Shaping a nanobody against a Photobacterium DUF3316 protein

An arginine on a helix was the landmark of this site, with polar neighbours around it and a phenylalanine on a nearby strand. It belonged to the target, a DUF3316 domain-containing protein from Photobacterium, of which this sequence may be a single domain. Every structure and outcome here came from computer prediction, and none from measurement.

Target: MMIKLLSAVVLAGMSLSVQAFSWTSYQDTRHFTAAAGSDKAQVTQQGVSLSKTIQTATPRQLKRSLGIYDHGLRSRSVNVSQTQLVVQEFFTQSGTPQYQAIVKVSYNYDVQNRSRD

Starting nanobody: QVQLVESGGGLVQAGGSLRLSCAASGFTFGILASAWYRQAPGKEREWVAAIALLAPEPRYADSVKGRFTISRDNAKNTVYLQMNSLKPEDTAVYYCNVLIPPKPGEDYEYWGQGTQVTVSA

Predicted complex (target, then binder):
């Protein structure tokens, strides 16, 4: 009895939109240092606050905070699919503990191809 | 609460240089995005330059490319606009705009009061 678990992630590059209207969709991930300092609780709270801000931001606010300046950007298409918060502990050369809150943002946006021609 | 202190404006002759500063304080978060805008008398406010925390390539309006440089010092929560080869057409009130993570009950987008730049022929 042979059982082999194969996890195949099929990247469906299938596009129904090939010739309907000329636009390109982008997906990307960026990360932000939301806070750093010696007070872990404060640093963590600031990371939570940034994550919440990004999840509730308008498309215009997202455009600006993510630096999306593509000519032909469809501003209302900017949206966040996921945020992650990571709080890291570091030690300086002097041995002092420090904390860093990093928010990772996964997002999507559309650009009109006419601007890319 | 949150304060933006703009400085570095003034009167300068054409071809001269100025460096604008926008120091942000009164918060515990870093600046997510910064921009400079300007408004000449009788004209609408126009975008000049922008820089975002995680998009390291700054962006410029065509009218200032190659003459102006936006930069930031994250440790000081300060954004700068170095303006070189100034022209009379650059005469305007310059406004700093920053995006900062919110505190309860506050907007997270802030504007400076503006600093006058005057370029004489």
């Amino acid at each position: 009895m042979m059982i082999k678990l194969l996890s195949a992630v099929v990247l469906a590059g299938m596009s129904l939109s090939v010739q309907a209207f000329s636009w390109t969709s982008y997906q990307d991930t960026r990360h932000f240092t939301a806070a750093a300092g010696s007070d872990k609780a404060q640093v963590t709270q600031q990371g939570v606050s940034l994550s919440k801000t990004i999840q509730t931001a308008t498309p215009r606010q997202l455009k600006r905070s993510l630096g999306i300046y593509d000519h032909g950007l469809r501003s209302r298409s900017v949206n966040v699919s996921q945020t992650q918060l990571v709080v890291q502990e570091f030690f300086t050369q002097s041995g002092t503990p420090q904390y860093q809150a990093i928010v990772k943002v996964s997002y999507n946006y559309d650009v009109q191809n006419r601007s890319r021609d | 609460q949150v304060q933006l202190v703009e400085s570095g404006g003034g009167l300068v002759q054409a071809g001269g240089s100025l460096r604008l500063s926008c120091a942000a304080s009164g918060f515990t978060f870093g600046i997510l995005a910064s921009a400079w805008y300007r408004q000449a008398p009788g004209k609408e406010r126009e975008w000049v330059a922008a820089i975002a925390l995680l998009a390291p390539e700054p962006r410029y309006a065509d009218s200032v490319k190659g003459r102006f440089t936006i930069s930031r010092d994250n440790a000081k929560n300060t954004v700068y606009l170095q303006m070189n080869s100034l022209k009379p057409e650059d005469t305007a009130v310059y406004y700093c705009n920053v995006l900062i993570p919110p505190k309860p009950g506050e907007d997270y987008e802030y504007w400076g009061q503006g600093t006058q730049v005057t370029v004489s022929a």

Numbering runs sequentially along each chain, not by an antibody scheme. That arginine was target R64, and the starting nanobody met it with A33, N97 and E109. Binder L32, L53 and L54 gathered around target F32, while the third binding loop, CDR3, lay along target L50, T53 and Q61. Each variant was built on the incumbent, the best design up to that point, and compared with it. Substitutions always refer to the binder.

Variant 1. S34F left predicted binding about the same. S34, in CDR1, had only grazed target R64, so little contact was at stake. The model could not place the variant confidently, leaving the role of the new ring unknown. The starting design remained the incumbent.

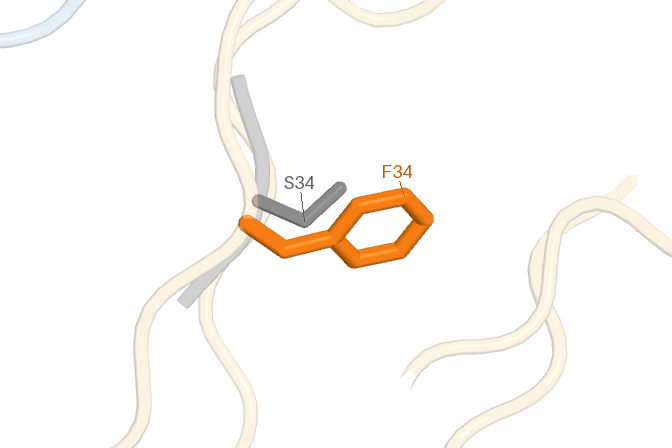
S34F, with no target residue near enough to draw; in the close-ups, old side chains are gray, new ones orange and target residues blue. Dashes in these pictures mark polar contacts in a single prediction; the text counts only contacts that most of the models share.

Variant 2. L54Y/L99A was predicted to bind more weakly and was dropped. In CDR2, L54 had packed against target R30, H31 and F32, with a backbone hydrogen bond to R30. In CDR3, L99 had rested on target S65. No reliable pose showed whether the bulkier tyrosine, the shorter alanine or both were responsible.

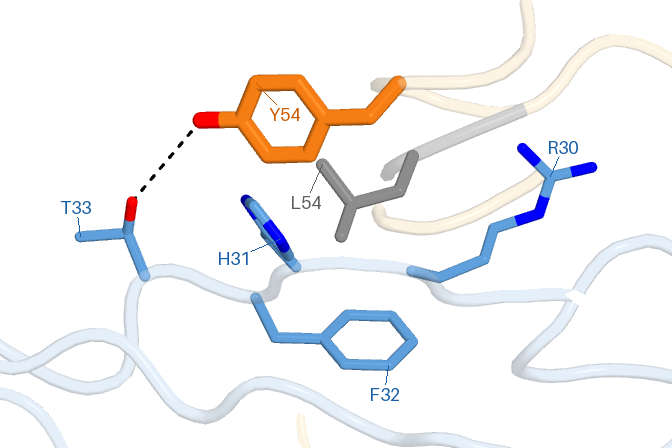
L54Y beside target R30, H31, F32 and T33.

Variant 3. With G30K/L32E, predicted affinity decreased. G30 had no stable contact, but its CDR1 neighbour L32 had lain against target F32 and S65. Putting a charge where leucine met an aromatic ring could be costly, though the pose was uncertain and the lysine may have contributed. Neither substitution was kept.

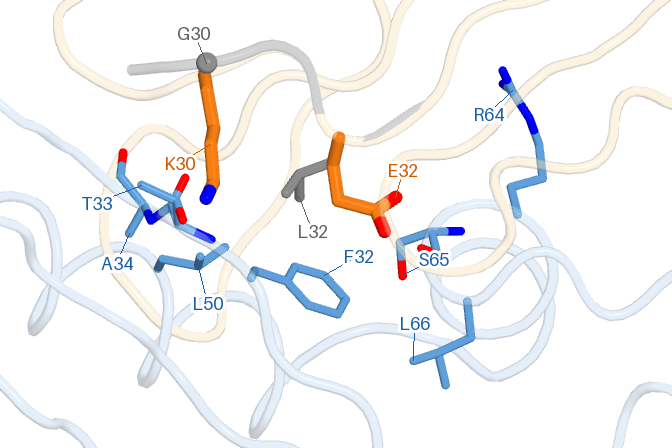
G30K/L32E overlaid on the incumbent's pose, near target F32, L50, R64 and S65.

Variant 4. A35F/E109R was less likely to bind, by the model, and was discarded. A35 in CDR1 had just brushed target R64, whereas E109 in CDR3 had formed salt bridges with target R60 and R64. Repulsion between arginines is a natural suspect, but without a dependable pose the added phenylalanine could not be cleared.

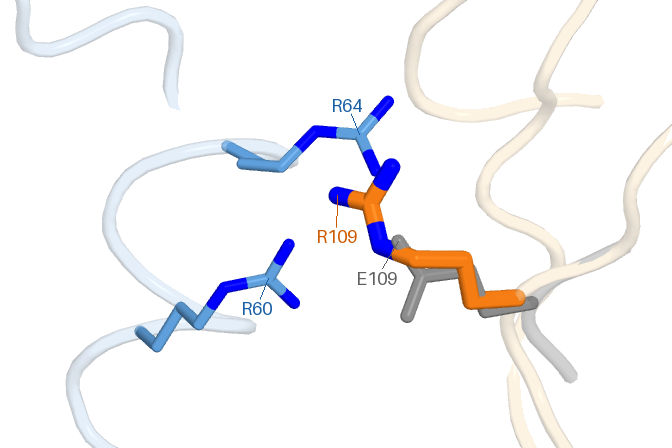
E109R overlaid on the incumbent's pose, with target R60 and R64.

Variant 5. S34G/L54I made no real difference to predicted affinity, and the incumbent stayed. The serine had contributed little contact, and isoleucine preserved the size and hydrophobicity of the leucine beside target F32. That may explain the tolerance, although the variant's placement was unresolved.

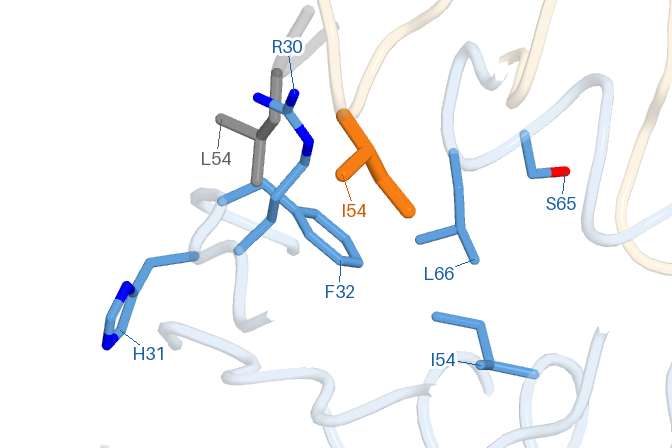
L54I among target R30, H31, F32, I54, S65 and L66.

Variant 6. Predicted binding held steady with T28N, which was not adopted. This CDR1 threonine had sat at the fringe of the site, skimming target Q46. No trustworthy pose emerged, but exchanging small polar residues at an edge might be expected to matter little.

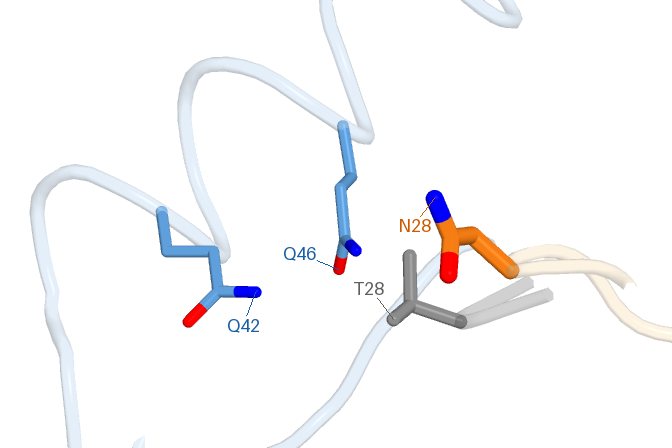
T28N near target Q42 and Q46.

Variant 7. A33V was predicted to bind about as well as the incumbent, which stood. A33 in CDR1 had packed against target R64. Arginine's hydrocarbon stem can accommodate small nonpolar neighbours, though the model left it unclear whether valine sat the same way.

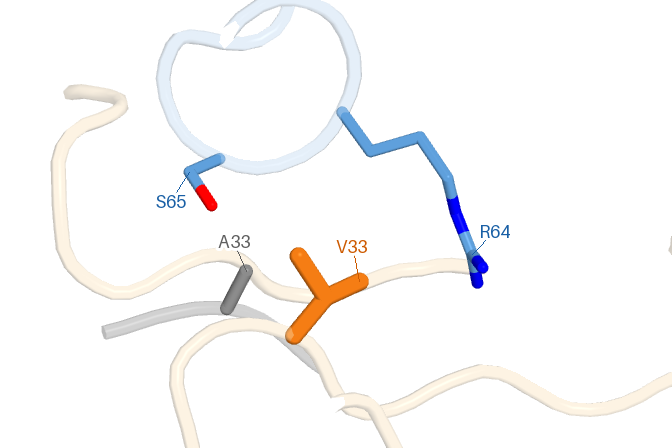
A33V next to target R64 and S65.

Variant 8. A52I was predicted to diminish binding and was set aside. A52 in CDR2 had lightly touched target R64, S65 and G67. The variant had no convincing pose, but since this was the only substitution, a reasonable inference is that the spot lacked room for a larger, branched side chain.

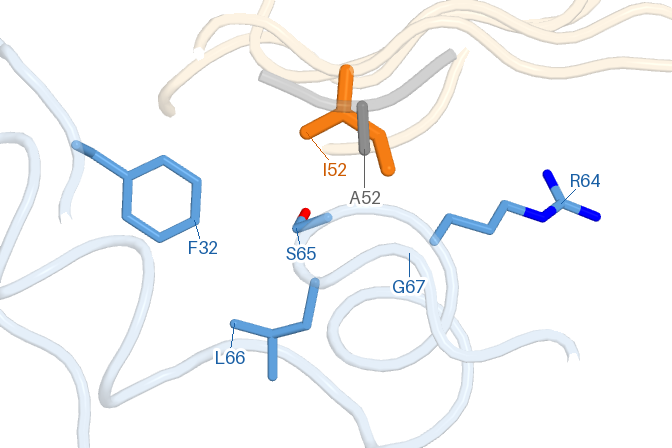
A52I facing target F32, R64, S65, L66 and G67.

Variant 9. The model rated L54R/N97K less likely to bind, so it went no further. L54 had packed beside target R30, and N97 in CDR3 had hydrogen-bonded to target R64. Each substitution thus put positive charge where an arginine had been the partner. Either could have been unfavorable, and the uncertain pose did not separate them.

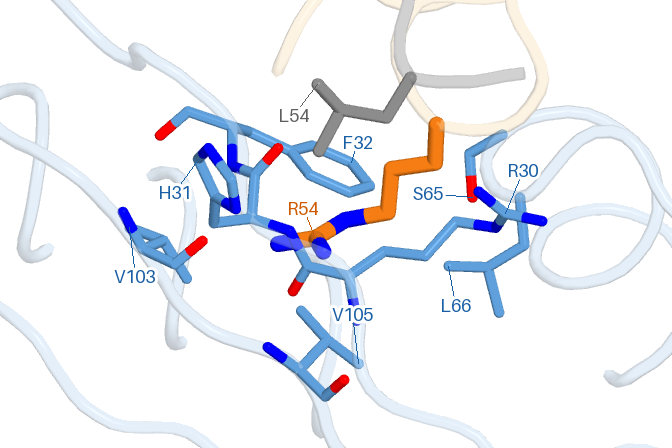
L54R overlaid on the incumbent's pose, near target R30, F32, L66 and V105.

Variant 10. F29Q was roughly neutral for predicted binding. The CDR1 phenylalanine had packed on target Q46, while glutamine found no lasting partner. The backbone hydrogen bond from binder L54 to target R30 also disappeared, suggesting that neither contact was essential. The starting design was still the incumbent.

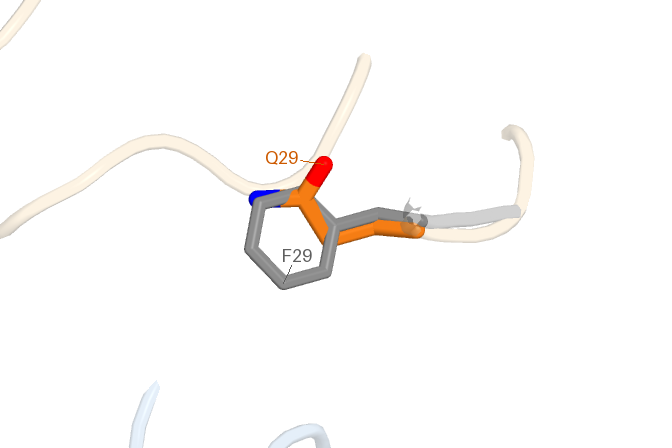
F29Q, with the old binder laid onto the new pose and no target residue near enough to draw.

Variant 11. E109D was predicted to bind more tightly and became the incumbent. Aspartate kept the salt bridges to target R60 and R64 on a side chain one carbon shorter. Binder D107 gained packing against R60, while L54 lost its backbone hydrogen bond to target R30. The shorter reach may have settled CDR3 more snugly against the arginines.

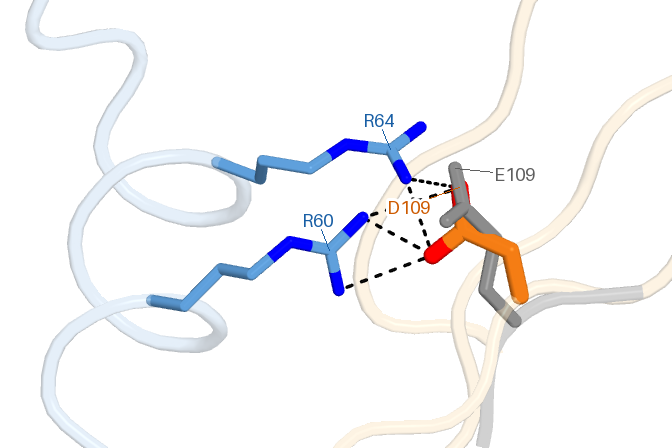
E109D with target R60 and R64, the old binder laid onto the new pose.

Variant 12. L99A, on its own, decreased predicted affinity and was not kept. In the new incumbent, L99 had packed against target Q61 and R64. Alanine cannot reach as far, so that packing may have mattered in this version of CDR3, although no firm pose confirmed it.

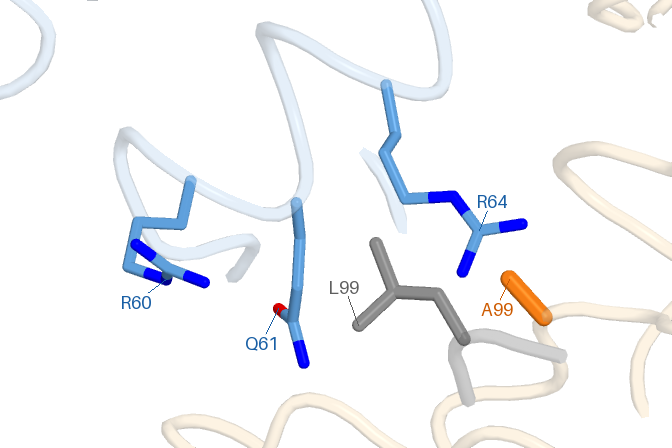
L99A near target R60, Q61 and R64.

Variant 13. A55W/G105N was predicted to weaken binding, leaving the incumbent in place. A55 in CDR2 had lightly met target R30, S65, L66 and G67, and G105 in CDR3 had skimmed target T56 and T58. Tryptophan might have crowded the surface, or losing glycine might have strained the loop. The model offered no settled pose to decide between them.

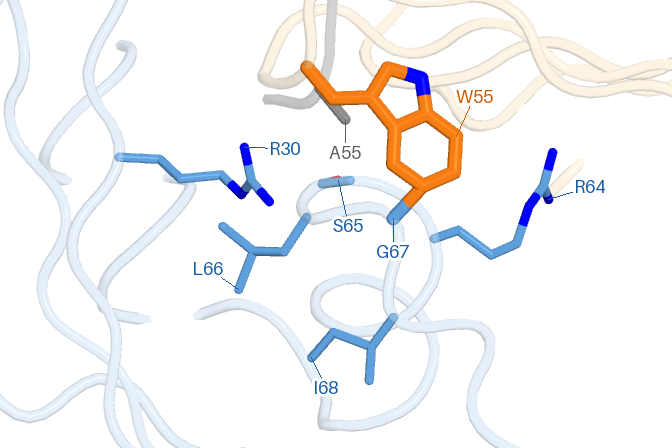
A55W beside target R30, S65, L66 and G67.

Variant 14. G30P/P101G was predicted to boost binding, and both substitutions were carried forward. Where G30 had lacked a partner, proline packed on target T53. Position 101 went from grazing target T53 and Q61 to grazing only Q61, and binder P102 gained packing on T53 and T56. Binder L54 regained its backbone hydrogen bond to target R30, while N97 lost its bond to target R64 and the E106 backbone its bond to Q61. A stiffer CDR1 and a more flexible CDR3 may have fitted the helix better, but neither change was tested alone.

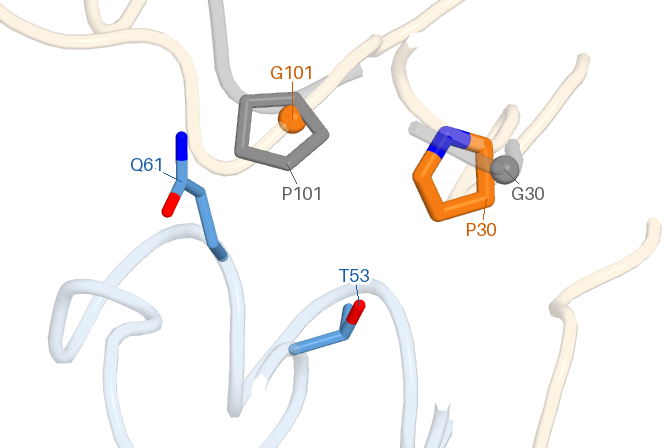
G30P/P101G with target T53 and Q61.

Variant 15. Predicted affinity scarcely moved with P102T, so proline stayed. P102 had packed on target T53, T56 and A57, whereas threonine held no steady contact, and binder D107 came away from target Q61. Gains elsewhere may have compensated: binder L53 packed on target F32, and the hydrogen bonds from N97 and E106 returned.

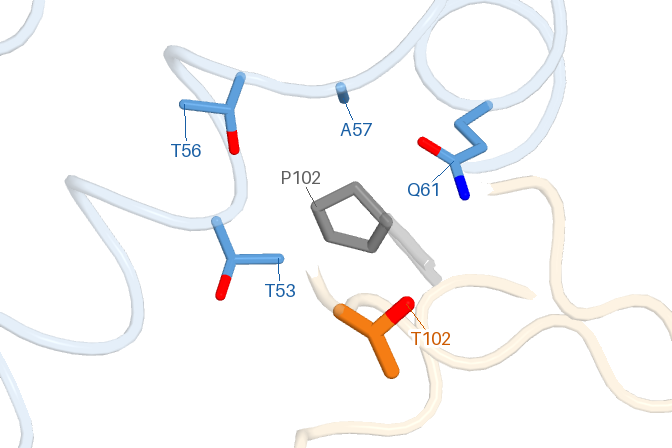
P102T near target T53, T56, A57 and Q61.

Variant 16. L32Y/L99I was far less likely to bind, by the model, and was rejected. Binder L32 had by now been packing on target Q61 and S65, and L99 on Q61 and R64. A large ring and a side chain branched near its backbone may have fitted this shared patch poorly. With no credible pose, the loss could not be assigned to either.

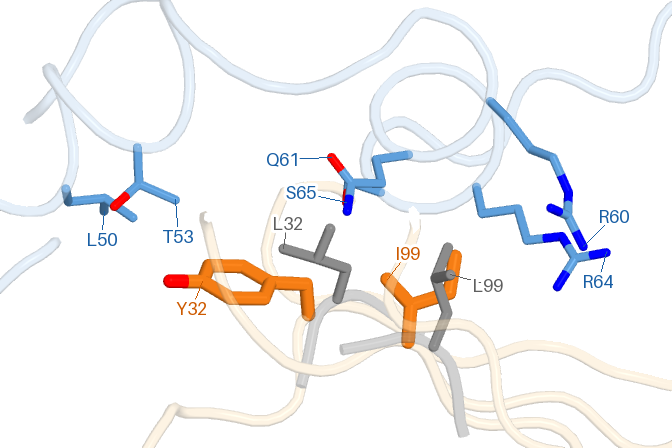
L32Y/L99I near target T53, Q61, R64 and S65.

Variant 17. P102R brought no clear change in predicted binding and was passed over. Arginine gave up proline's packing and merely brushed target Q61, which binder D107 no longer packed against. Meanwhile, binder P104 settled on target T56, L53 met target F32, and N97 again bonded to target R64. As with threonine, other contacts seemed to cover for the proline.

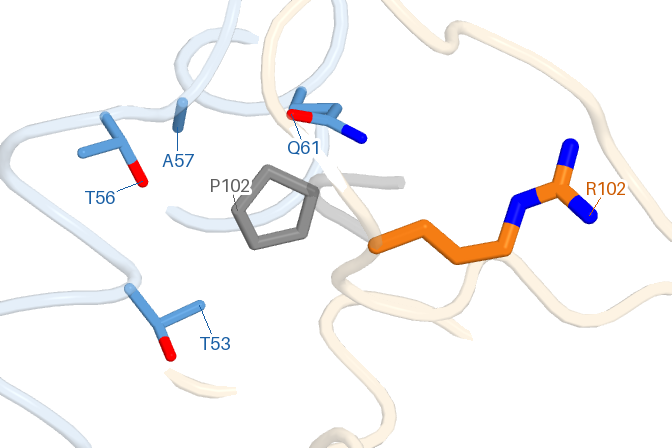
P102R near target T53, T56, A57 and Q61.

Variant 18. With A52G, predicted affinity increased, making this the incumbent. Alanine had packed on target S65, while glycine only skimmed R64 and S65. The backbones of binder L32 and L53 now hydrogen-bonded to S65, and L53 packed on target F32, although L32 stopped packing on S65 and D107 on Q61. Removing a methyl group probably let the backbones approach, which also fits the weaker prediction for isoleucine here.

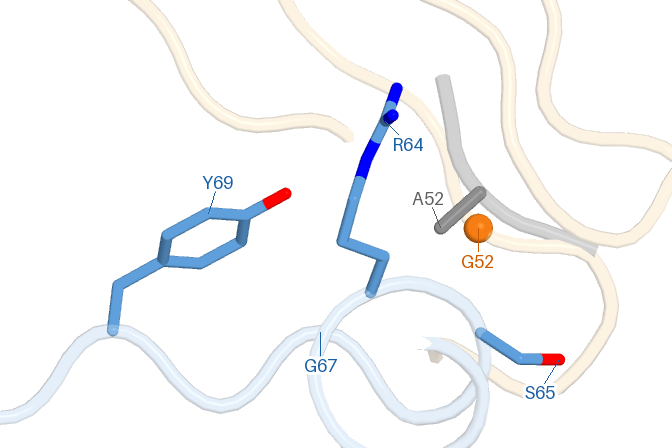
A52G facing target R64, S65, G67 and Y69.

Variant 19. L99A/Y108S was more likely to bind, by the model, and was retained. Leucine's packing on target Q61 and R64 shrank to a glancing contact with R64. Y108 in CDR3 no longer had a stable partner, and serine just reached Q61. These contacts do not explain the gain. L99A alone had lowered predicted affinity earlier, so its effect probably depended on Y108S or on the substitutions adopted in between.

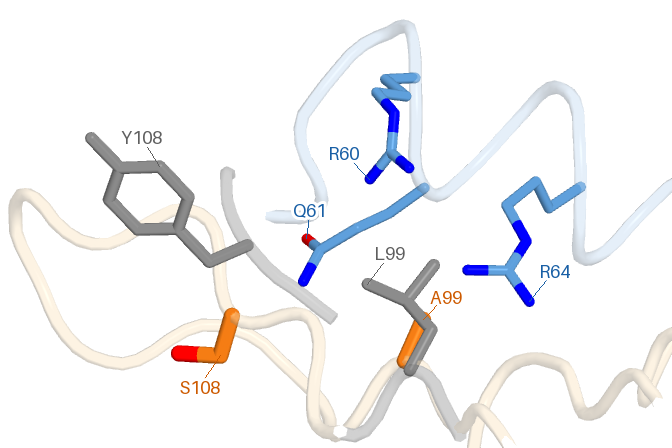
L99A/Y108S near target R60, Q61 and R64.

That last variant was the best overall, carrying G30P/A52G/L99A/P101G/Y108S/E109D. It was predicted to bind far more tightly than the starting design, though its modelled interface was only moderately confident.

Final nanobody: QVQLVESGGGLVQAGGSLRLSCAASGFTFPILASAWYRQAPGKEREWVAAIGLLAPEPRYADSVKGRFTISRDNAKNTVYLQMNSLKPEDTAVYYCNVAIGPKPGEDSDYWGQGTQVTVSA

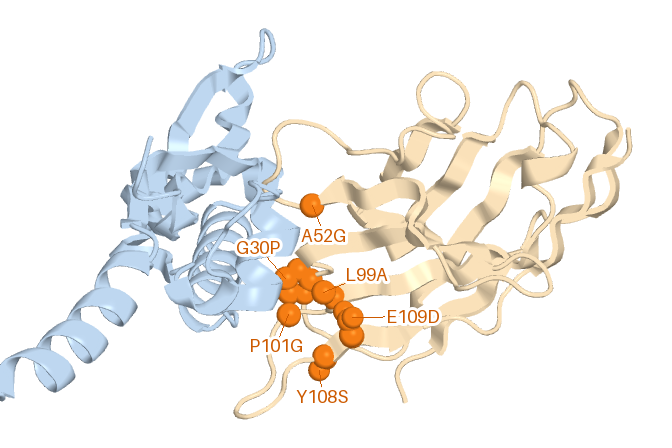
The final complex, with the target pale blue, the binder pale orange and side chains that differ from the start as orange spheres.

What did this target want? The predictions favored an acid at binder position 109 to meet target R60 and R64, with aspartate preferred to glutamate. Binder A33 packed on R64 in the final model, and N97 hydrogen-bonded to it. They also favored glycine at 52, which apparently made room for backbone hydrogen bonds from binder L32, L53, L54 and A55 to target S65.

Nonpolar side chains carried much of the rest. Binder L53 and L54 covered target F32, with L54 also reaching target I54 and L66. Binder P30 and L32 lay against target T53, and P30 was favored together with G101. At the margins, binder P56 packed on target R30, R59 on target Y69, and D107 hydrogen-bonded to target T58. Positions 28, 29, 34 and 102 tolerated the replacements tried.

The predictions argued against bulk at 52 and against shortening L99 without regard to its neighbours. On the less certain evidence of paired substitutions, they also disfavored positive charge at 54, 97 or 109, an acid at 32, and large aromatic rings at 32, 35, 54 or 55.